The target is profilin from Tritrichomonas foetus.

Target sequence: MSWVAYLAPIEQVSAGSAIISQQGAHCGHKGDWKANQAEEVNYANIFKNPSSYAGQSLTFGGKKFMVNRALDDMVMAQAGKEGVILQKSKTVIVCAHYVEGQVAGNVSARVDLVVRQLVDNGC

Starting minibinder: SERAAFERELGAEPRARLEEFLEQVRIVRRRYGDSAYGRDLLPALVRYFQREMAYYRERKAAFERALQ

Folding the sequences together gives this model.
């Protein structure tokens, strides 16, 4: 199964989504995924010490999002009604971007479902 | 006061998350029923809600420690 095929559940409820390696290499994406390579490397680096990002920010498409959840396997950041969700599996990180009109909890649940599918497949 | 403002915000946020969760559960049950997809997605919604409640409990505990 290709990386992009895993993203179908997230695509239904988000503006953009991606899978990156834990070294920050781009594996695939769907939708309007605006993160550049430097931003994706930073997302991977966050998971080296997620707690240090509580109250900090990350950028997506050059826009600053404030981190409001920083757990061992999951980071959420917001800019107004827009948000970014990152969640890691054993080998990759599932990423989603949502905008006004989309529900953070619904997107988070879809990201979590994809992460569990990846873990079940050895990723 | 700062305490009163904090308590109002912390009360409203968990309630909003609960209402959102219940609405999403209703939607998933209506759209997917007992299908395999519905069975997988519903636990993921529950995990999200549980993480949110734990976050609000920790925010409350941290605020109360700061008042001591």
């Amino acid at each position: 199964m290709s990386w992009v095929a895993y993203l179908a559940p997230i695509e239904q409820v988000s503006a953009g989504s991606a899978i990156i390696s834990q070294q920050g290499a781009h594996c695939g994406h769907k939708g309007d995924w605006k993160a550049n390579q430097a931003e994706e490397v930073n997302y991977a680096n966050i998971f080296k010490n997620p707690s240090s990002y509580a109250g900090q920010s990350l950028t997506f498409g050059g826009k600053k999002f404030m981190v409001n959840r920083a757990l061992d396997d999951m980071v959420m950041a917001q800019a107004g009604k827009e948000g970014v969700i990152l969640q890691k599996s054993k080998t990759v990180i599932v990423c989603a971007h949502y905008v006004e009109g989309q529900v953070a909890g619904n997107v988070s649940a879809r990201v979590d479902l994809v992460v569990r599918q990846l873990v079940d497949n050895g990723c | 006061s700062e305490r009163a403002a904090f308590e109002r915000e912390l009360g409203a946020e968990p309630r909003a998350r609960l209402e959102e969760f219940l609405e999403q559960v209703r939607i998933v049950r209506r759209r997917y029923g007992d299908s395999a997809y519905g069975r997988d997605l519903l636990p993921a919604l529950v995990r999200y809600f549980q993480r949110e409640m734990a976050y609000y409990r920790e925010r409350k505990a941290a605020f109360e420690r700061a008042l001591q």

Every structure and every change in binding described here is a computer prediction, not a measurement.

The first mutant is Y48D/Y55W. On the binder's second helix, Y48 rests against the target's M76, G105 and S108, and Y55 against its R69. This binder is predicted to bind far more weakly than its parent, the starting design. No reliable bound arrangement emerges. A short, charged aspartate probably suits the methionine patch poorly, though the tryptophan may share the blame.

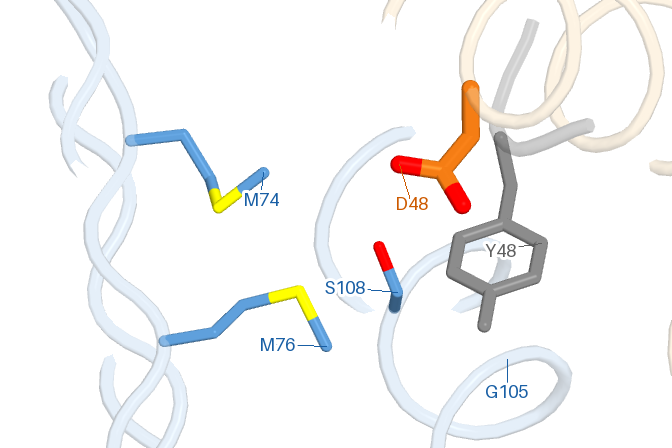
Y48D, with the old side chain in gray, the new one in orange and target residues M74, M76, G105 and S108 in blue. Throughout, dashed lines are the polar contacts of just the one model drawn; the text counts only contacts that most of the models share.

In A44G/R47E, the binder's A44 touches target A109 and D112, while R47 forms a salt bridge with D112 and lies near the positive R116. On this prediction, the pair would make binding much weaker. Its placement on the target is uncertain. Glycine may loosen the helix, and glutamate would turn the attraction to D112 into repulsion.

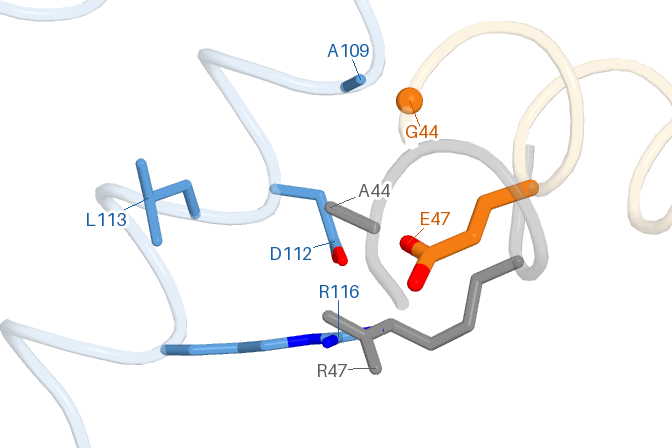
A44G/R47E beside target A109, D112, L113 and R116.

A44R/Y55N changes the same alanine and the tyrosine lying against target R69. Put simply, the mutant is expected to stick far less tightly. With no trustworthy complex to inspect, one guess is that arginine crowds the target helix while asparagine covers too little of R69.

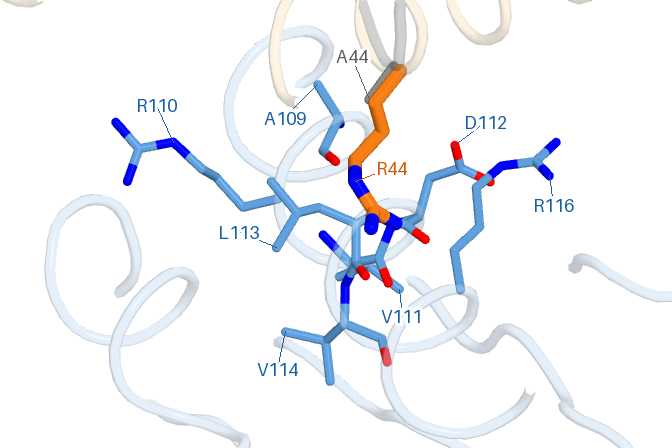
A44R overlaid on the parent's pose, near target A109, D112, L113 and R116.

Y55V alone replaces the ring that meets target R69. Think of it as a predicted downgrade to binding. The binder no longer settles convincingly into place, which suggests the tyrosine matters: a flat ring can lie along an arginine in a way that stubby valine cannot.

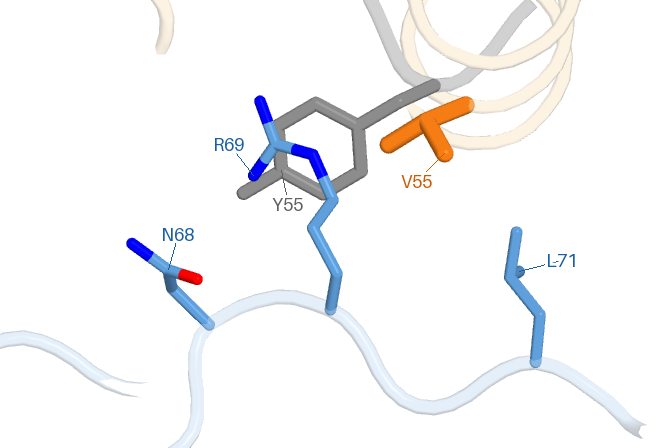
Y55V next to target N68, R69 and L71.

A44R/L45K replaces two binder neighbors that both touch target A109. Applied to this binder, the pair is predicted to be highly detrimental. The model finds no dependable fit, plausibly because two long, charged side chains are hard to bury against a small nonpolar spot.

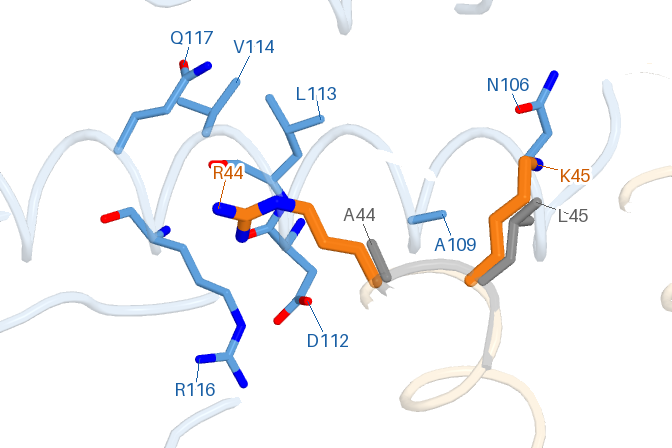
A44R/L45K overlaid on the parent's pose, near target N106, A109, D112 and L113.

R31E/A44P combines a first-helix position that has no steady target contact with the alanine facing target A109 and D112. The variant is a keeper, predicted to bind better, and becomes the parent. P44 retains both contacts and adds target L113, although binder L41 loses A109. Proline often disrupts helices, but its compact ring may fill this space well. The charge reversal at 31 could also contribute.

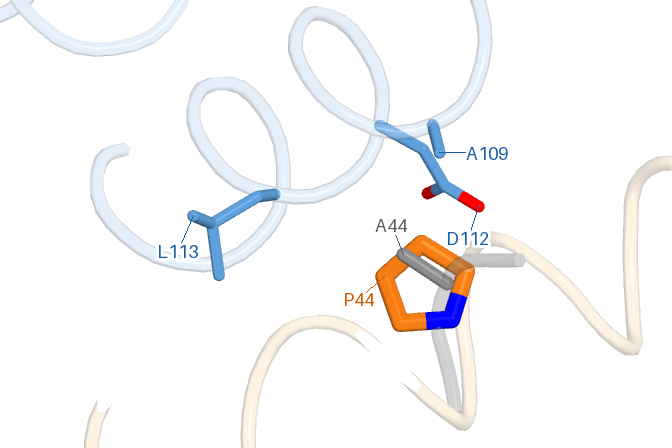
A44P against target A109, D112 and L113.

V28H alters a first-helix valine that has no consistent contact with the target. The model has this binder holding on more weakly than the parent. The histidine makes no steady contact either, so the contacts leave the loss unexplained.

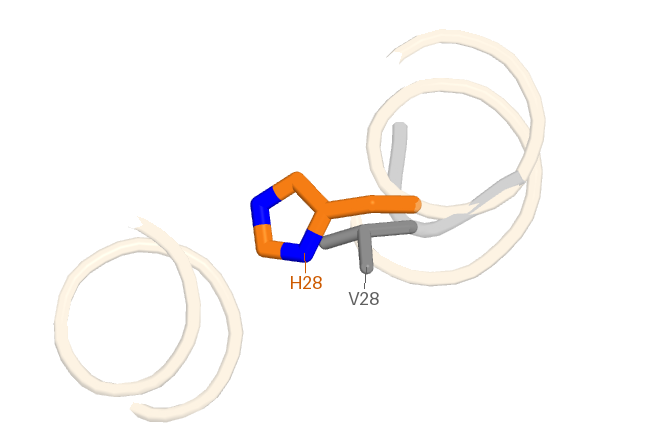
V28H, with no target residue near enough to draw.

D40I replaces a second-helix aspartate that only grazes target L113. On this prediction, it would weaken binding. Isoleucine does settle against L113, and binder Y56 gains a hydrogen bond to target R69. Those additions do not account for the result, a reminder that more contact need not mean a better design.

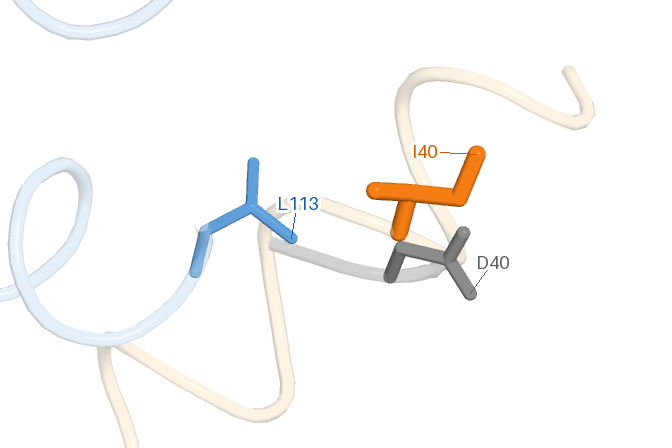
D40I beside target L113.

E7L/Q24G changes two first-helix residues: E7 has no regular target partner, while Q24 leans on target N106 and hydrogen-bonds to it. Put simply, the computed grip is much looser. L7 finds no partner and G24 hardly reaches N106, though binder E20 gains hydrogen bonds to the backbone of target A104 and G105. Losing the glutamine's contact, or putting flexible glycine in a helix, may outweigh that gain.

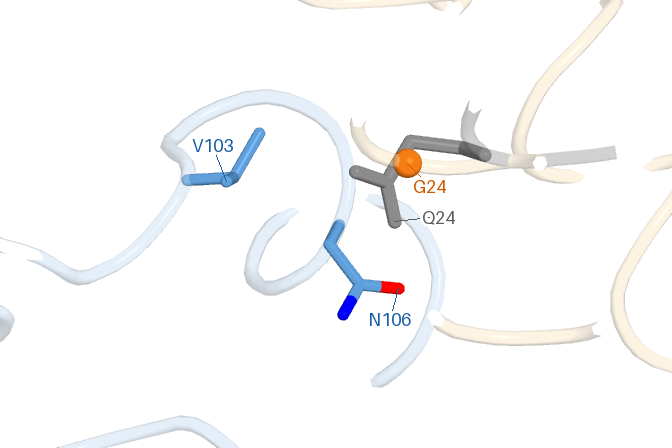
Q24G near target V103 and N106.

V28H/Y55H swaps the noncontacting valine and the tyrosine on target R69. Think of this pair as a large downgrade in predicted binding. H28 again has no steady partner, while H55 stays against R69 and adds a hydrogen bond. Since V28H alone costs less, the smaller ring at 55 seems an inadequate stand-in for tyrosine.

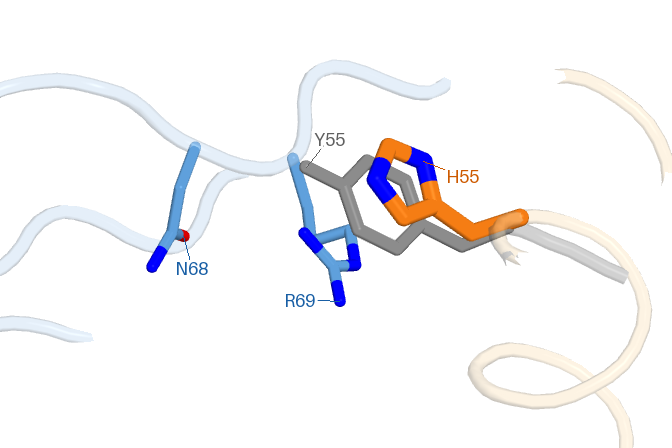
Y55H beside target N68 and R69.

Q24T/P44V replaces the glutamine bonded to target N106 and the proline nestled against target A109, D112 and L113. These substitutions are predicted to harm binding severely. No clear binding mode is found. Both newcomers branch close to the backbone, which can be awkward in a helix, and threonine may be too short to reach N106.

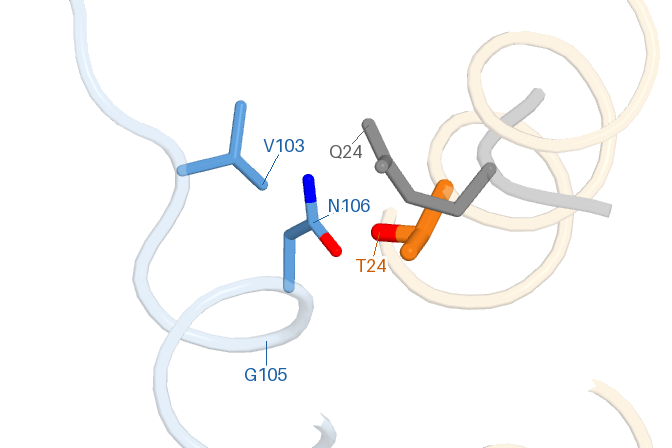
Q24T near target V103, G105 and N106.

P44M/Y48S changes that proline along with the tyrosine covering target M76, G105 and S108. This variant is one to drop, with far worse predicted binding. Its position on the target is unresolved. Methionine may be too long for site 44 and serine too small for site 48, but their effects cannot be separated.

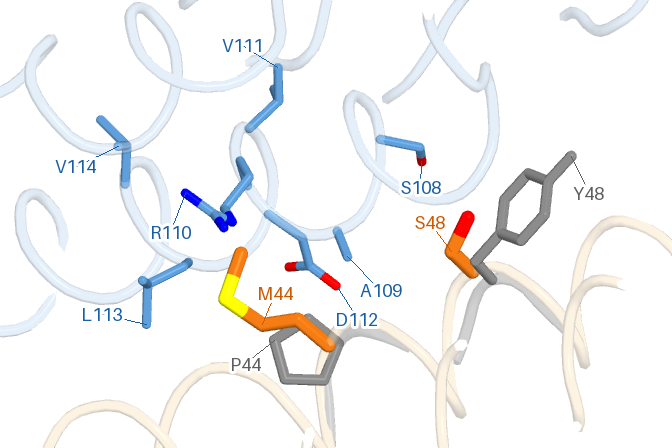
P44M/Y48S overlaid on the parent's pose, near target S108, A109, D112 and L113.

V28H/R51E pairs the substitution at 28 with a charge reversal on the second helix, where the parent's R51 touches target M74 and hydrogen-bonds to S108. This binder is predicted to bind far more strongly, and both substitutions pass into the new parent. E51 forms a salt bridge with target R69 and lies against L71, M74 and M76. Binder R47 gains a salt bridge to target D73, L41 regains A109, and L45 moves from A109 to G105, while Q24 and P44 each lose some packing. H28 still has no steady contact and was unfavorable alone, so the glutamate, complementing R69's positive charge, is the likely source of the gain.

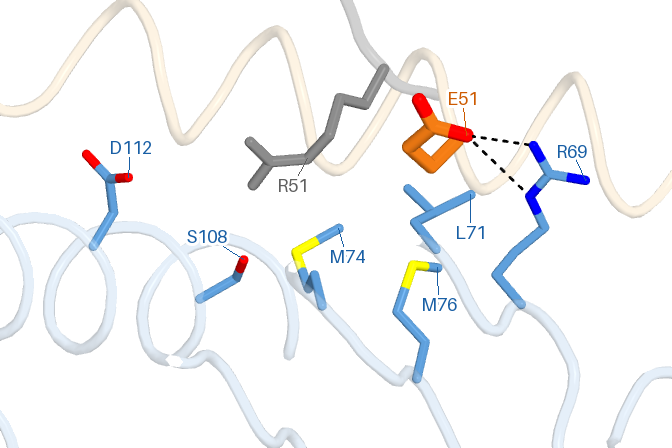
R51E among target R69, L71, M74, M76, S108 and D112.

Q24G/E51R removes the glutamine touching target V103 and N106, and the glutamate paired with target R69. On this prediction, binding would be far weaker. The complex cannot be modelled with confidence. Arginine would bring a like charge toward R69, though the glycine may hurt as well.

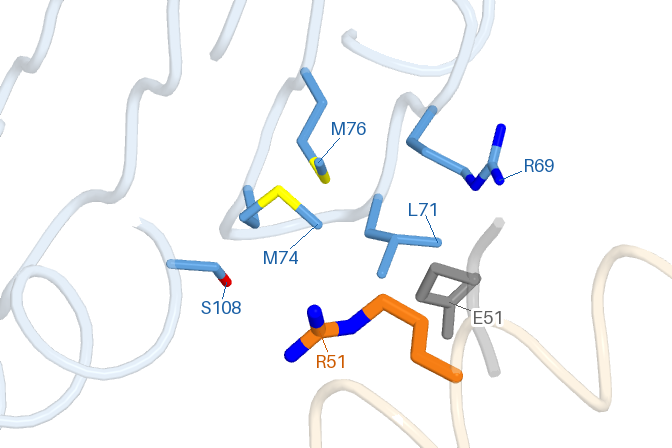
E51R near target R69, L71, M74, M76 and S108.

E19R/E51R makes the same reversal opposite target R69, this time alongside a first-helix glutamate with no steady contact. Put simply, the mutant is expected to cling much less tightly. R19 finds no lasting partner, and R51 merely brushes target L71, D73, M74, Q87 and S108. The R69 salt bridge is gone, as is binder R47's bridge to target D73. A few contacts appear elsewhere, including a hydrogen bond from binder H28 to target R110, but apparently cannot compensate. This strengthens the case for glutamate at 51.

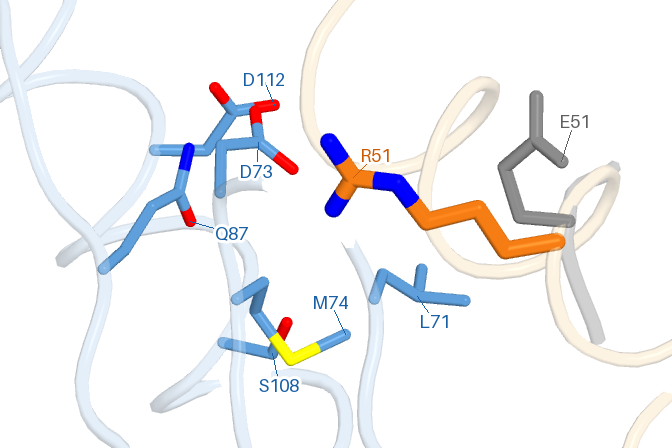
E51R with the parent overlaid on the mutant's pose, near target L71, D73, M74, Q87 and S108.

P14M replaces a first-helix proline that has no stable contact with the target. Think of it as a predicted upgrade to binding, and it is kept. Methionine has no steady contact either, and binder Q24 loses its hydrogen bond to target N106. The contacts offer no explanation, though the binder's own helix may benefit from losing a proline.

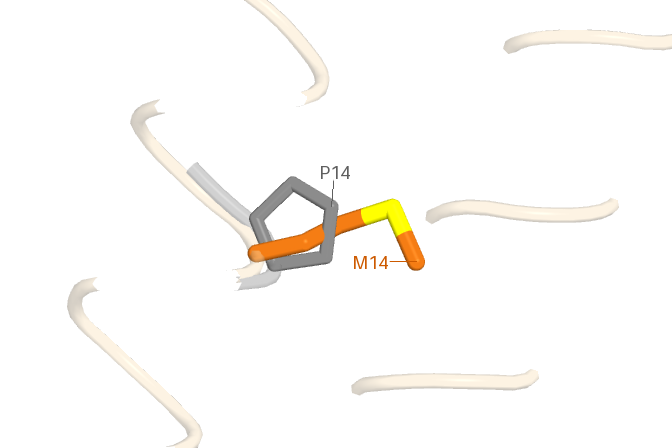
P14M, with no target residue close enough to show.

That mutant is the best design overall. It carries P14M/V28H/R31E/A44P/R51E and is predicted to bind far better than the starting design, with a confidently modelled interface.

Final sequence: SERAAFERELGAEMRARLEEFLEQVRIHRREYGDSAYGRDLLPPLVRYFQEEMAYYRERKAAFERALQ

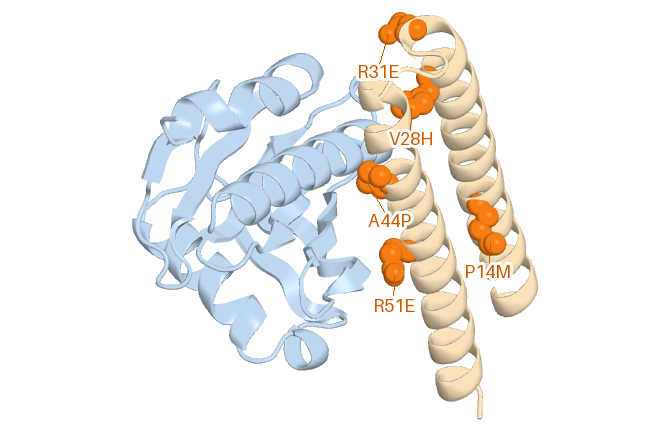
The whole final complex, with the target in pale blue, the binder in pale orange and the side chains that differ from the start as orange spheres.

The predictions favor a binder whose second helix covers the target's A104–L113 helical stretch and the neighboring strands. Most clearly, they favor glutamate at binder position 51, pairing with target R69 and resting on L71, M74 and M76. Tyrosine at 55 meets target N68 and R69, and binder E58 adds another salt bridge to R69. Tyrosine at 48 covers target M76, A104, G105 and S108, while arginine at 47 pairs with D73.

Along the target helix, the predictions favor a compact residue at 44, with proline in the best design, flanked by nonpolar leucines at 41 and 45. Binder Y37 touches target L113, Y32 hydrogen-bonds to R110, and E20 and Q24 rest on V103.

The models argue against arginine at 51 and against replacing Y55 with something smaller. Shrinking Y48 or Q24, reversing the charge at 47, and putting glycine, valine or a long side chain at 44 also look risky, though each was tested only alongside another substitution. Positions away from the interface deserve attention too, since they can shift predicted binding in either direction.